The target is hydroxymyristoyl-ACP dehydratase from Actinomycetes.

Target sequence: MFDALERAPHSEPVAGGTRVTVRLPVTRAAAQMVGHYPGFPIMPGVLLLDTVRQAAAAAVGTDLALAGIGRARFTRPLLPGDELHLSLLISPAKDGRVAVRAAATRADGLAAAQLSVTLQEVADA

Starting nanobody (VHH), numbered sequentially along the chain: EVQLVESGGGLVQPGGSLTLSCAASGFTVGSYDMAWYRQAPGKKRELVAGIEDDGITYYMDSVKGRFTISRDNAKNSVYLQMNSLRAEDTAVYYCARDDFDWKRAEPKVLSWGQGTLVTVSS

Backbone model:
């Protein structure tokens, strides 16, 4: 199972919600996926979206499921040797949902992705 | 040449409703994040609700479930439907054109309207 959050994410209140930051070495993600991605040249966008979900869930303190995608722009690949810097803004939305805008950058400061999603609290029993 | 003109403010009793309108000119509303902010006397201006260029909406906690932001791209306008109004909603409400700072993950206001006063009082 891919686990992006071995360290507790940093979170702080800002204008418009809660900002959360995560740093993840891409090589570490590739090592966790070695059985599924032989010769892993880039981090898949689906893992990046799931990293956003994991970071948001940790900050909110409840399990969250993807409810919708607004923006998913991938501008640069994340390669072995890169470090992913992920910044999220988490804002309340209707009906027990949260809106999350996420910026993914490499450690060199270059943008890798811009993601906007809605997540929903998983409360079904 | 960018202008944001709010209207629809006024005096309303607690529990009442108002619809605020923001007519934009000099830019295309659907190409930007748009938001409503408010400023009560003696307080900092705070985000109330926003709508992203992709249509996702978000709200401050105290207004979710009572307020609804919407956009009409054909009329180049943004609206705030305010229901179940309370005394603490009394403020000047500002329409804003936002841009998201994708490095810091936070909103950045590019343009403000003049504001429209909402007073909730018996």
């Amino acid at each position: 199972m891919f686990d992006a959050l071995e360290r507790a994410p940093h979170s702080e209140p800002v204008a418009g919600g809660t900002r959360v930051t995560v740093r993840l070495p891409v090589t570490r993600a590739a090592a966790q996926m070695v059985g599924h991605y032989p010769g892993f040249p880039i981090m898949p966008g689906v893992l990046l979206l799931d990293t956003v979900r994991q970071a948001a869930a940790a900050a909110v303190g409840t399990d969250l499921a993807l409810a919708g995608i607004g923006r998913a722009r991938f501008t640069r690949p994340l390669l072995p040797g890169d470090e992913l810097h992920l910044s999220l803004l988490i804002s309340p939305a209707k009906d027990g949902r949260v809106a999350v805008r996420a910026a993914a950058t490499r450690a060199d400061g270059l943008a890798a992705a811009q993601l906007s999603v809605t997540l929903q609290e998983v409360a079904d029993a | 040449e960018v202008q944001l003109v709010e209207s629809g403010g006024g005096l309303v009793q607690p529990g009442g409703s108002l619809t605020l309108s923001c007519a934009a000119s000099g830019f295309t509303v659907g190409s930007y994040d748009m938001a409503w902010y408010r400023q009560a006397p003696g307080k900092k201006r705070e985000l109330v609700a926003g709508i992203e260029d992709d249509g996702i909406t978000y709200y401050m906690d105290s207004v979710k479930g009572r307020f609804t932001i919407s956009r009409d791209n054909a009329k180049n306008s943004v609206y705030l439907q305010m229901n179940s109004l309370r005394a603490e909603d009394t403020a000047v409400y500002y329409c804003a054109r936002d841009d998201f700072d994708w490095k810091r993950a936070e909103p950045k206001v590019l343009s403000w309207g003049q504001g429209t006063l909402v007073t909730v009082s018996s």

Every structure here is modeled and every binding outcome is a prediction drawn from it, not a measurement.

## Step 1: Trp102→Pro

Trp102→Pro, in the binder's CDR3, brings a large decline in predicted affinity from the starting design, which remains the reference. The tryptophan lies against the target's strands at Arg71, Arg101, Ala102, Ala103, Gln114 and Leu115. The proline variant cannot be placed reliably, plausibly because its small ring covers so little of that surface.

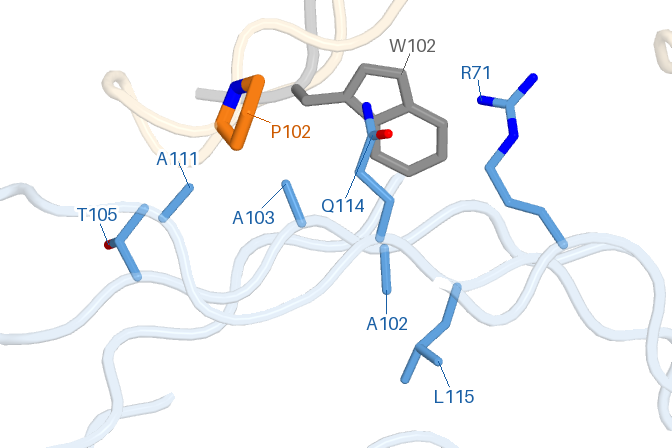
Trp102→Pro, with the old side chain in gray, the new one in orange and target residues, including Arg71, Ala102, Gln114 and Leu115, in blue. Only one of the repeated predictions is pictured each time, with dashes for its possible hydrogen bonds; the discussion ignores those that don't recur across predictions.

## Step 2: Tyr58→Ser

The predicted effect of Tyr58→Ser on binding is strongly detrimental. In the reference, this CDR2 tyrosine rests against target Ser91 and Arg101 and hydrogen-bonds to the arginine. The variant has no dependable pose, but serine's hydroxyl probably sits too close to the backbone to reach the same partners.

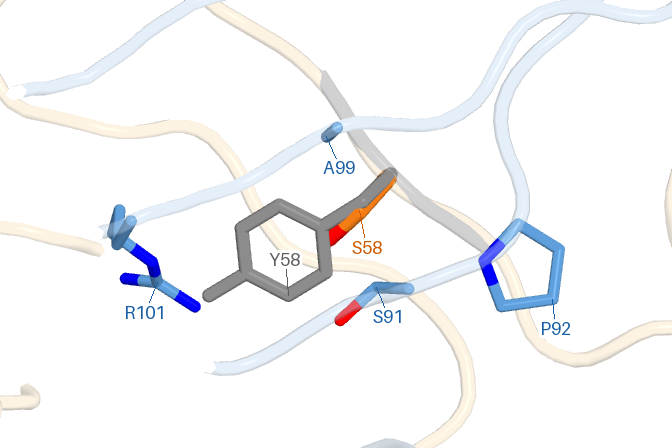
Tyr58→Ser laid onto the reference pose, beside target Ser91, Pro92, Ala99 and Arg101.

## Step 3: Ile56→Val

For binding to the target, Ile56→Val is predicted to be very harmful. The CDR2 isoleucine touches target Gly70, Ser116, Val117 and Thr118. Valine is just one carbon smaller, yet the binder's placement becomes uncertain, which suggests that this patch needs isoleucine's full reach.

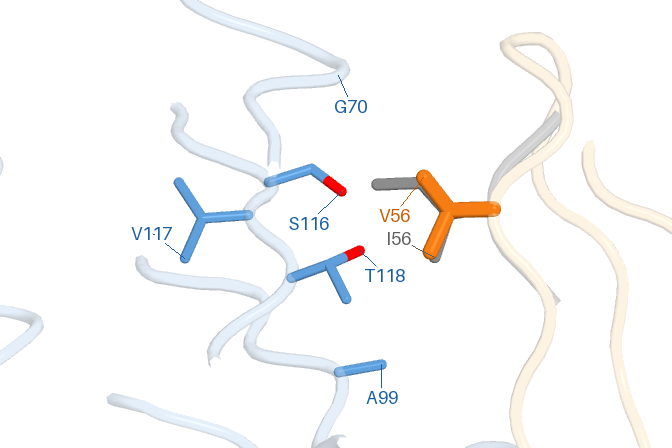
Ile56→Val near target Gly70, Ser116, Val117 and Thr118.

## Step 4: Ala105→Tyr

After Ala105→Tyr, modeled binding to the target is sharply reduced. The CDR3 alanine sits against target Ser87 and Leu88. No reliable complex emerges with tyrosine, whose ring may be too bulky for a place where the loop runs close to the target strand.

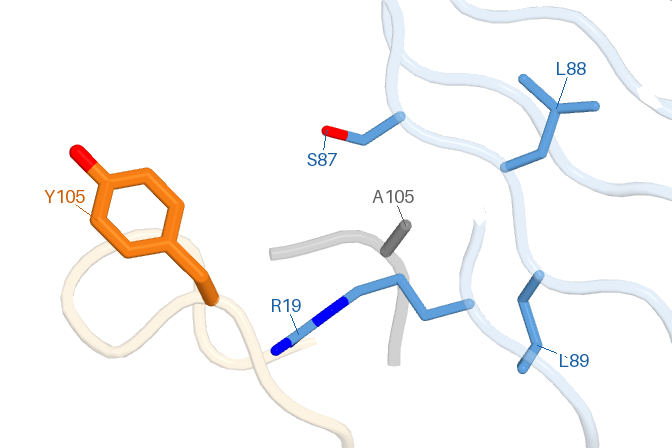
Ala105→Tyr overlaid on the reference pose, with target Arg19, Ser87, Leu88 and Leu89.

## Step 5: Pro107→Phe

Pro107→Phe is predicted to destabilize the complex. The CDR3 proline contacts target Leu89, a natural partner for a nonpolar side chain. Phenylalanine is nonpolar too, so its large, flat ring may be the difficulty, though the variant's pose is too uncertain to show this.

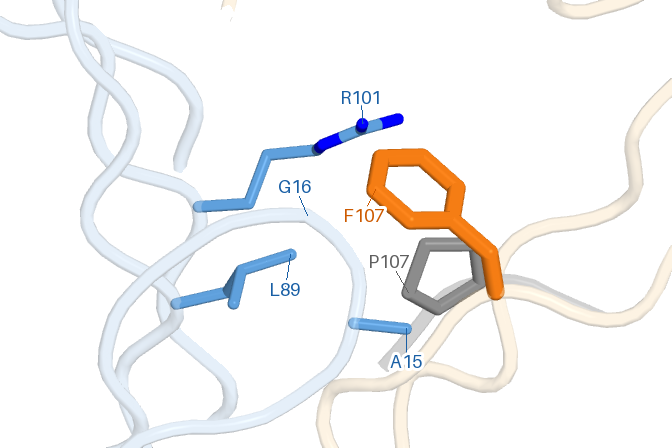
Pro107→Phe beside target Ala15, Gly16, Leu89 and Arg101.

## Step 6: Trp102→Ser

With Trp102→Ser, predicted affinity declines from the reference. A small polar group replaces the indole that spans target Arg71, Arg101 and their neighbors, and the model finds no trustworthy placement. Lost packing is the likely cost, but the contacts do not explain why serine fares less badly than proline.

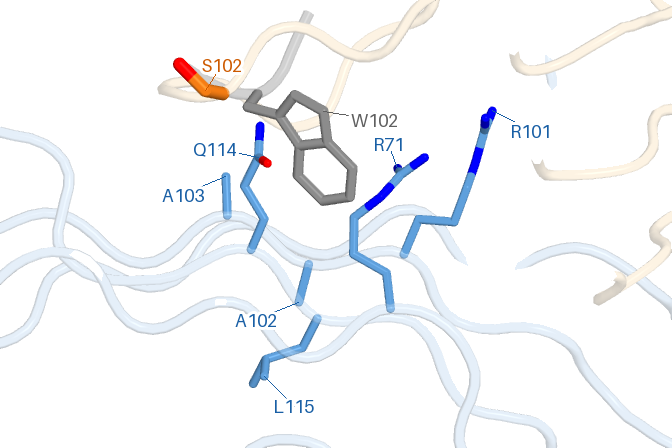
Trp102→Ser among target Arg71, Arg101, Ala102, Ala103, Gln114 and Leu115.

## Step 7: Trp102→Ala

The computed effect of Trp102→Ala on binding is severely detrimental, so the starting design is still the reference. Only a methyl group remains to cover the target surface around Arg71 and Leu115, and the pose is unresolved. Alanine lacks proline's backbone constraint and serine's polarity, which points to the missing indole as the shared problem.

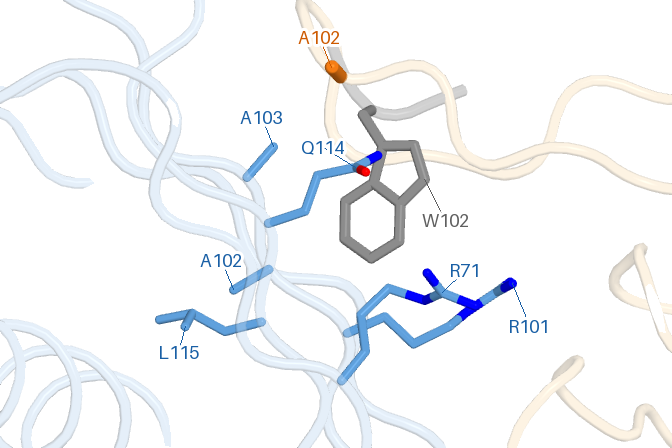
Trp102→Ala with target Arg71, Arg101, Gln114 and Leu115.

## Step 8: Tyr58→Arg

For predicted binding, Tyr58→Arg is beneficial, and the variant becomes the reference. Arginine keeps the tyrosine's contact with target Ser91, adds a hydrogen bond to it and reaches target Ala99. It gives up the packing and hydrogen bond with target Arg101, placing a like charge nearby instead.

Elsewhere, binder Asp53 gains a salt bridge to target Arg101, and binder Lys64 meets target Pro92. Together, these gains appear to outweigh any repulsion.

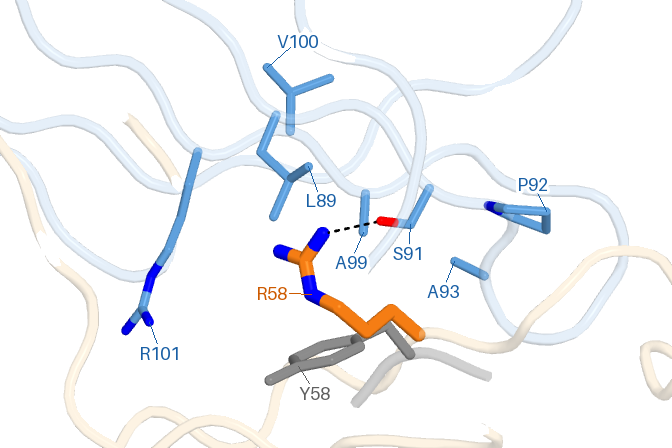
Tyr58→Arg near target Ser91, Pro92, Ala99 and Arg101.

## Step 9: Glu52→Gln

After Glu52→Gln, expected binding is about the same, and the reference keeps its CDR2 glutamate. Glutamine still lies against target Arg101, losing the salt bridge but forming a hydrogen bond to target Ser116. Binder Arg58 also no longer sits close to that target arginine. The new bond and the eased repulsion may offset the lost charge pair.

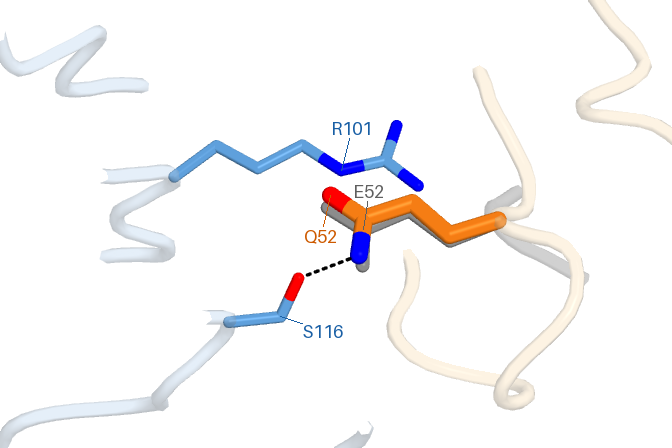
Glu52→Gln beside target Arg101 and Ser116.

## Step 10: Asp33→Trp

Asp33→Trp greatly destabilizes the modeled complex. The CDR1 aspartate forms a salt bridge with target Arg101, whereas the tryptophan variant settles into no convincing pose. The change removes a charge and adds bulk at once, and either could be responsible.

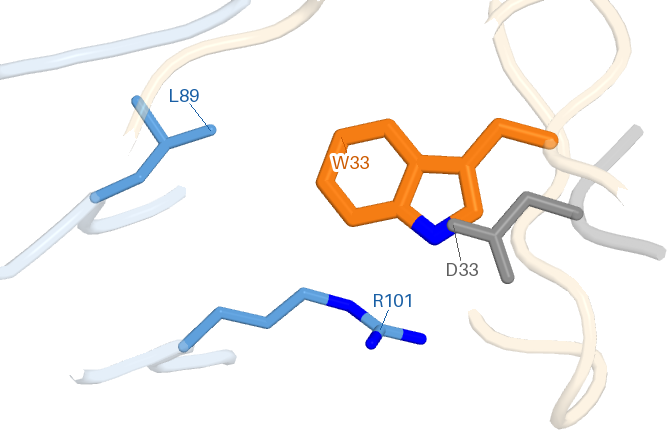
Asp33→Trp with target Leu89 and Arg101.

## Step 11: Trp102→Met

Predicted affinity with Trp102→Met falls far below the reference. Methionine is sizeable and hydrophobic, yet it yields no reliable model of the complex. Hydrophobicity alone therefore seems insufficient: the target patch around Arg71, Arg101 and Leu115 probably suits a broad, rigid ring better than a flexible chain.

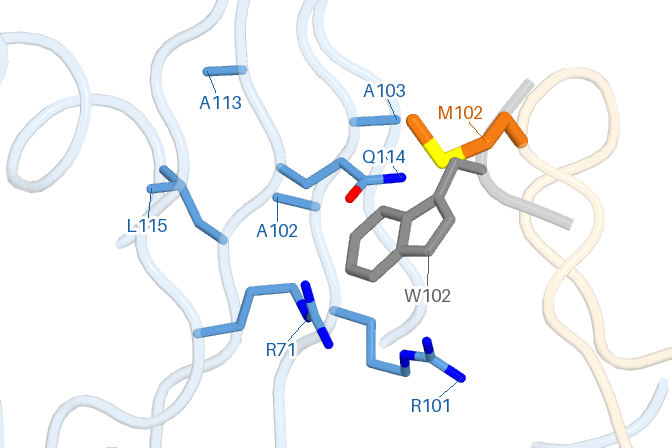
Trp102→Met among target Arg71, Arg101, Ala103, Gln114 and Leu115.

## Step 12: Phe100→Leu

The effect of Phe100→Leu on binding is predicted to be highly detrimental. This CDR3 phenylalanine presses against target Leu89 and Arg101, and with leucine the binding mode is uncertain. An aromatic face can suit both a hydrocarbon side chain and a guanidinium group, a double role that leucine probably cannot fill.

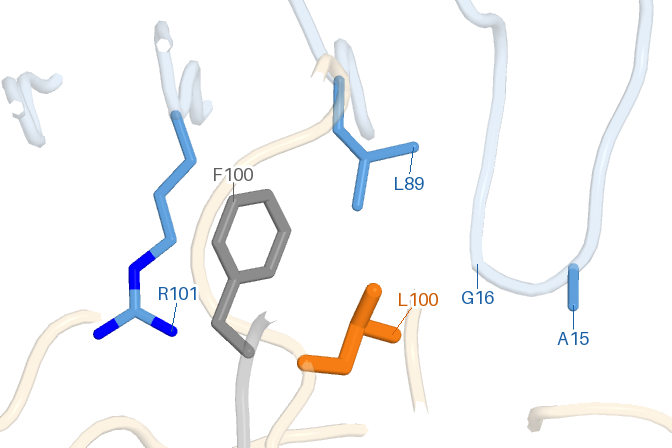
Phe100→Leu placed on the reference pose, near target Ala15, Gly16, Leu89 and Arg101.

## Step 13: Ala105→Val

Ala105→Val benefits modeled binding and joins Arg58 in the reference. Just before this change, the alanine touches only target Ser87. Valine extends that contact to target Leu88 and Leu89, while its backbone hydrogen-bonds to target Arg19. A compact, branched side chain seems to fill space that alanine leaves empty and tyrosine would overfill.

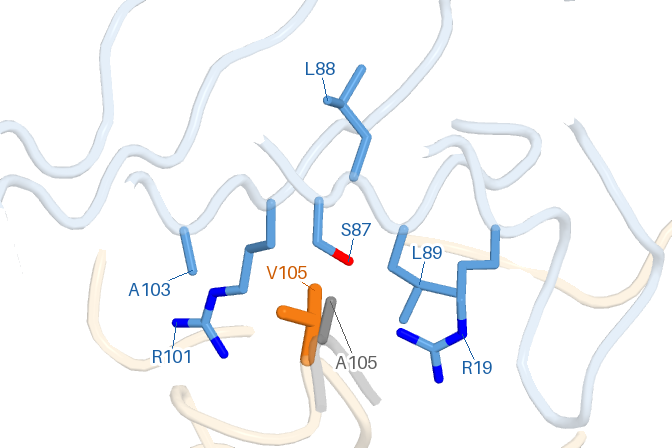
Ala105→Val beside target Arg19, Ser87, Leu88 and Leu89.

## Step 14: Glu52→Thr

Binding after Glu52→Thr is predicted to be much reduced. Threonine still touches target Arg101 but loses both the salt bridge and the hydrogen bond to target Ser116 that glutamate makes in this reference. Nearby, binder Ile56 parts from target Thr118, and binder Arg58 loses its hydrogen bond to target Ser91 and its contact with target Ala99.

Since neutral glutamine is tolerated in the previous reference, side-chain length and hydrogen bonding may matter more here than negative charge.

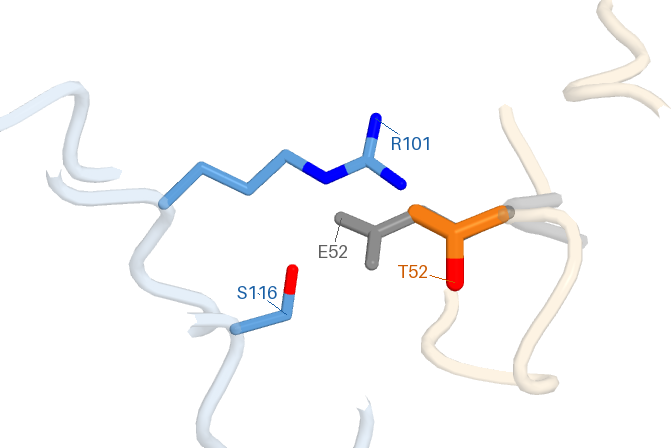
Glu52→Thr with target Arg101 and Ser116.

## Step 15: Pro107→Ile

Pro107→Ile is predicted to stabilize the complex and is carried forward with Arg58 and Val105. The proline by now only grazes target Leu89, while isoleucine packs against it, perhaps fitting where phenylalanine's ring does not.

The wider interface also shifts. In the binder's framework, Met60 gains contact with target Gly16 and Pro92, and Asp61 with target Pro92. Hydrogen bonds are lost between binder Arg58 and target Ser91, the backbones of binder Tyr59 and target Pro92, and the binder's Val105 backbone and target Arg19. The benefit may reflect this resettling as well as the local packing.

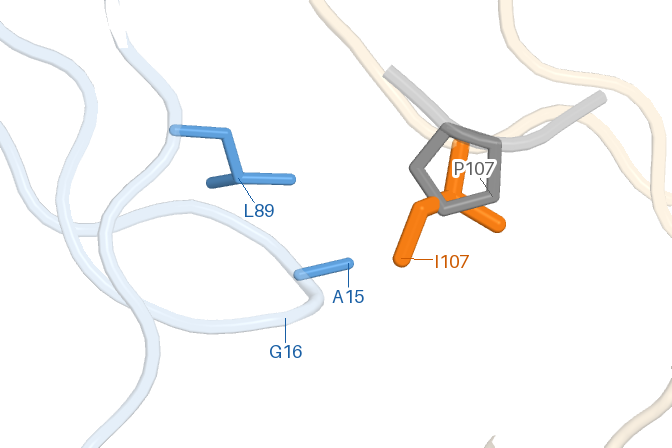
Pro107→Ile near target Ala15, Gly16 and Leu89.

## Step 16: Val105→Asn

Val105→Asn brings a steep decline in computed affinity from the reference. Valine nestles against target Arg19, Ser87, Leu88 and Leu89, but the asparagine variant cannot be positioned with confidence. The two side chains are similar in size, so the polar amide or the different shape is the likely liability.

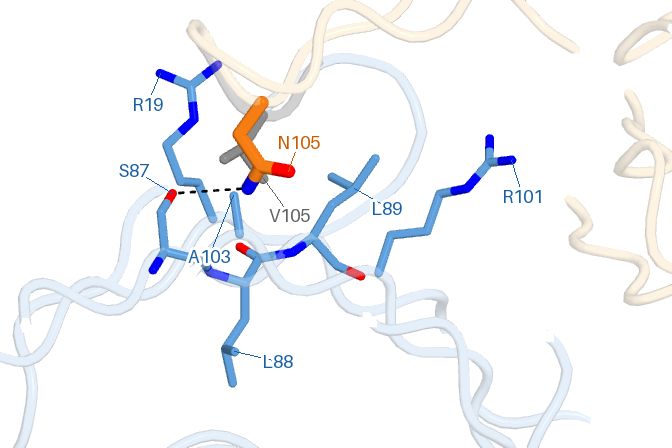
Val105→Asn with target Arg19, Ser87, Leu88 and Leu89.

## Step 17: Glu52→Arg

The predicted effect of Glu52→Arg on binding is strongly detrimental, and the reference stands. Arginine still contacts target Arg101, but a like-charge pairing replaces the salt bridge, and the hydrogen bond to target Ser116 disappears. Binder Asp53 also loses its salt bridges to target Arg71 and Arg101, and binder Asp54 its contact with target Gly70. Repulsion and extra bulk plausibly displace this acidic stretch of CDR2.

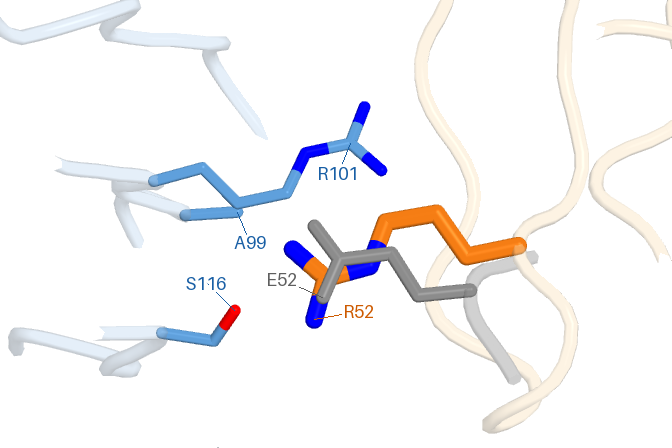
Glu52→Arg beside target Ala99, Arg101 and Ser116.

## The resulting design

The best design overall carries Tyr58→Arg, Ala105→Val and Pro107→Ile. Its predicted binding is far better than the starting design's, and its interface is modeled with confidence.

Final sequence: EVQLVESGGGLVQPGGSLTLSCAASGFTVGSYDMAWYRQAPGKKRELVAGIEDDGITRYMDSVKGRFTISRDNAKNSVYLQMNSLRAEDTAVYYCARDDFDWKRVEIKVLSWGQGTLVTVSS

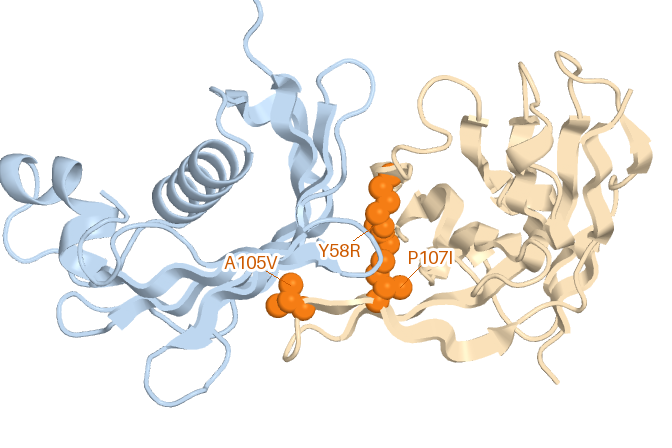
The whole final complex, with the target in pale blue, the binder in pale orange and the side chains that differ from the start as orange spheres.

## What the target wants

The predictions favor a binder that surrounds target Arg101 with acidic and aromatic side chains. Binder Asp33, Glu52 and Asp53 form salt bridges with it, while Phe100 and Trp102 pack against it and extend to target Leu89 and Arg71, respectively. Binder position 52 appears to need a long polar side chain able to reach target Ser116, with glutamate and glutamine about equal.

Around this center, the predictions favor branched aliphatic residues on the binder: Ile56 against target Ser116 to Thr118, Val105 against target Ser87 to Leu89, and Ile107 on target Leu89. Arginine is the best residue tried at binder position 58, facing target Ser91 and Ala99. Binder Glu106 pairs with target Arg19, and the framework meets the target loop from Pro92 to Lys94, though no change tests these contacts directly.

On the binder, the predictions disfavor replacing the rings at 100 and 102, shortening 52, 56 or 58, placing bulky aromatics at 33, 105 or 107, and introducing a polar amide at 105 or a positive charge at 52.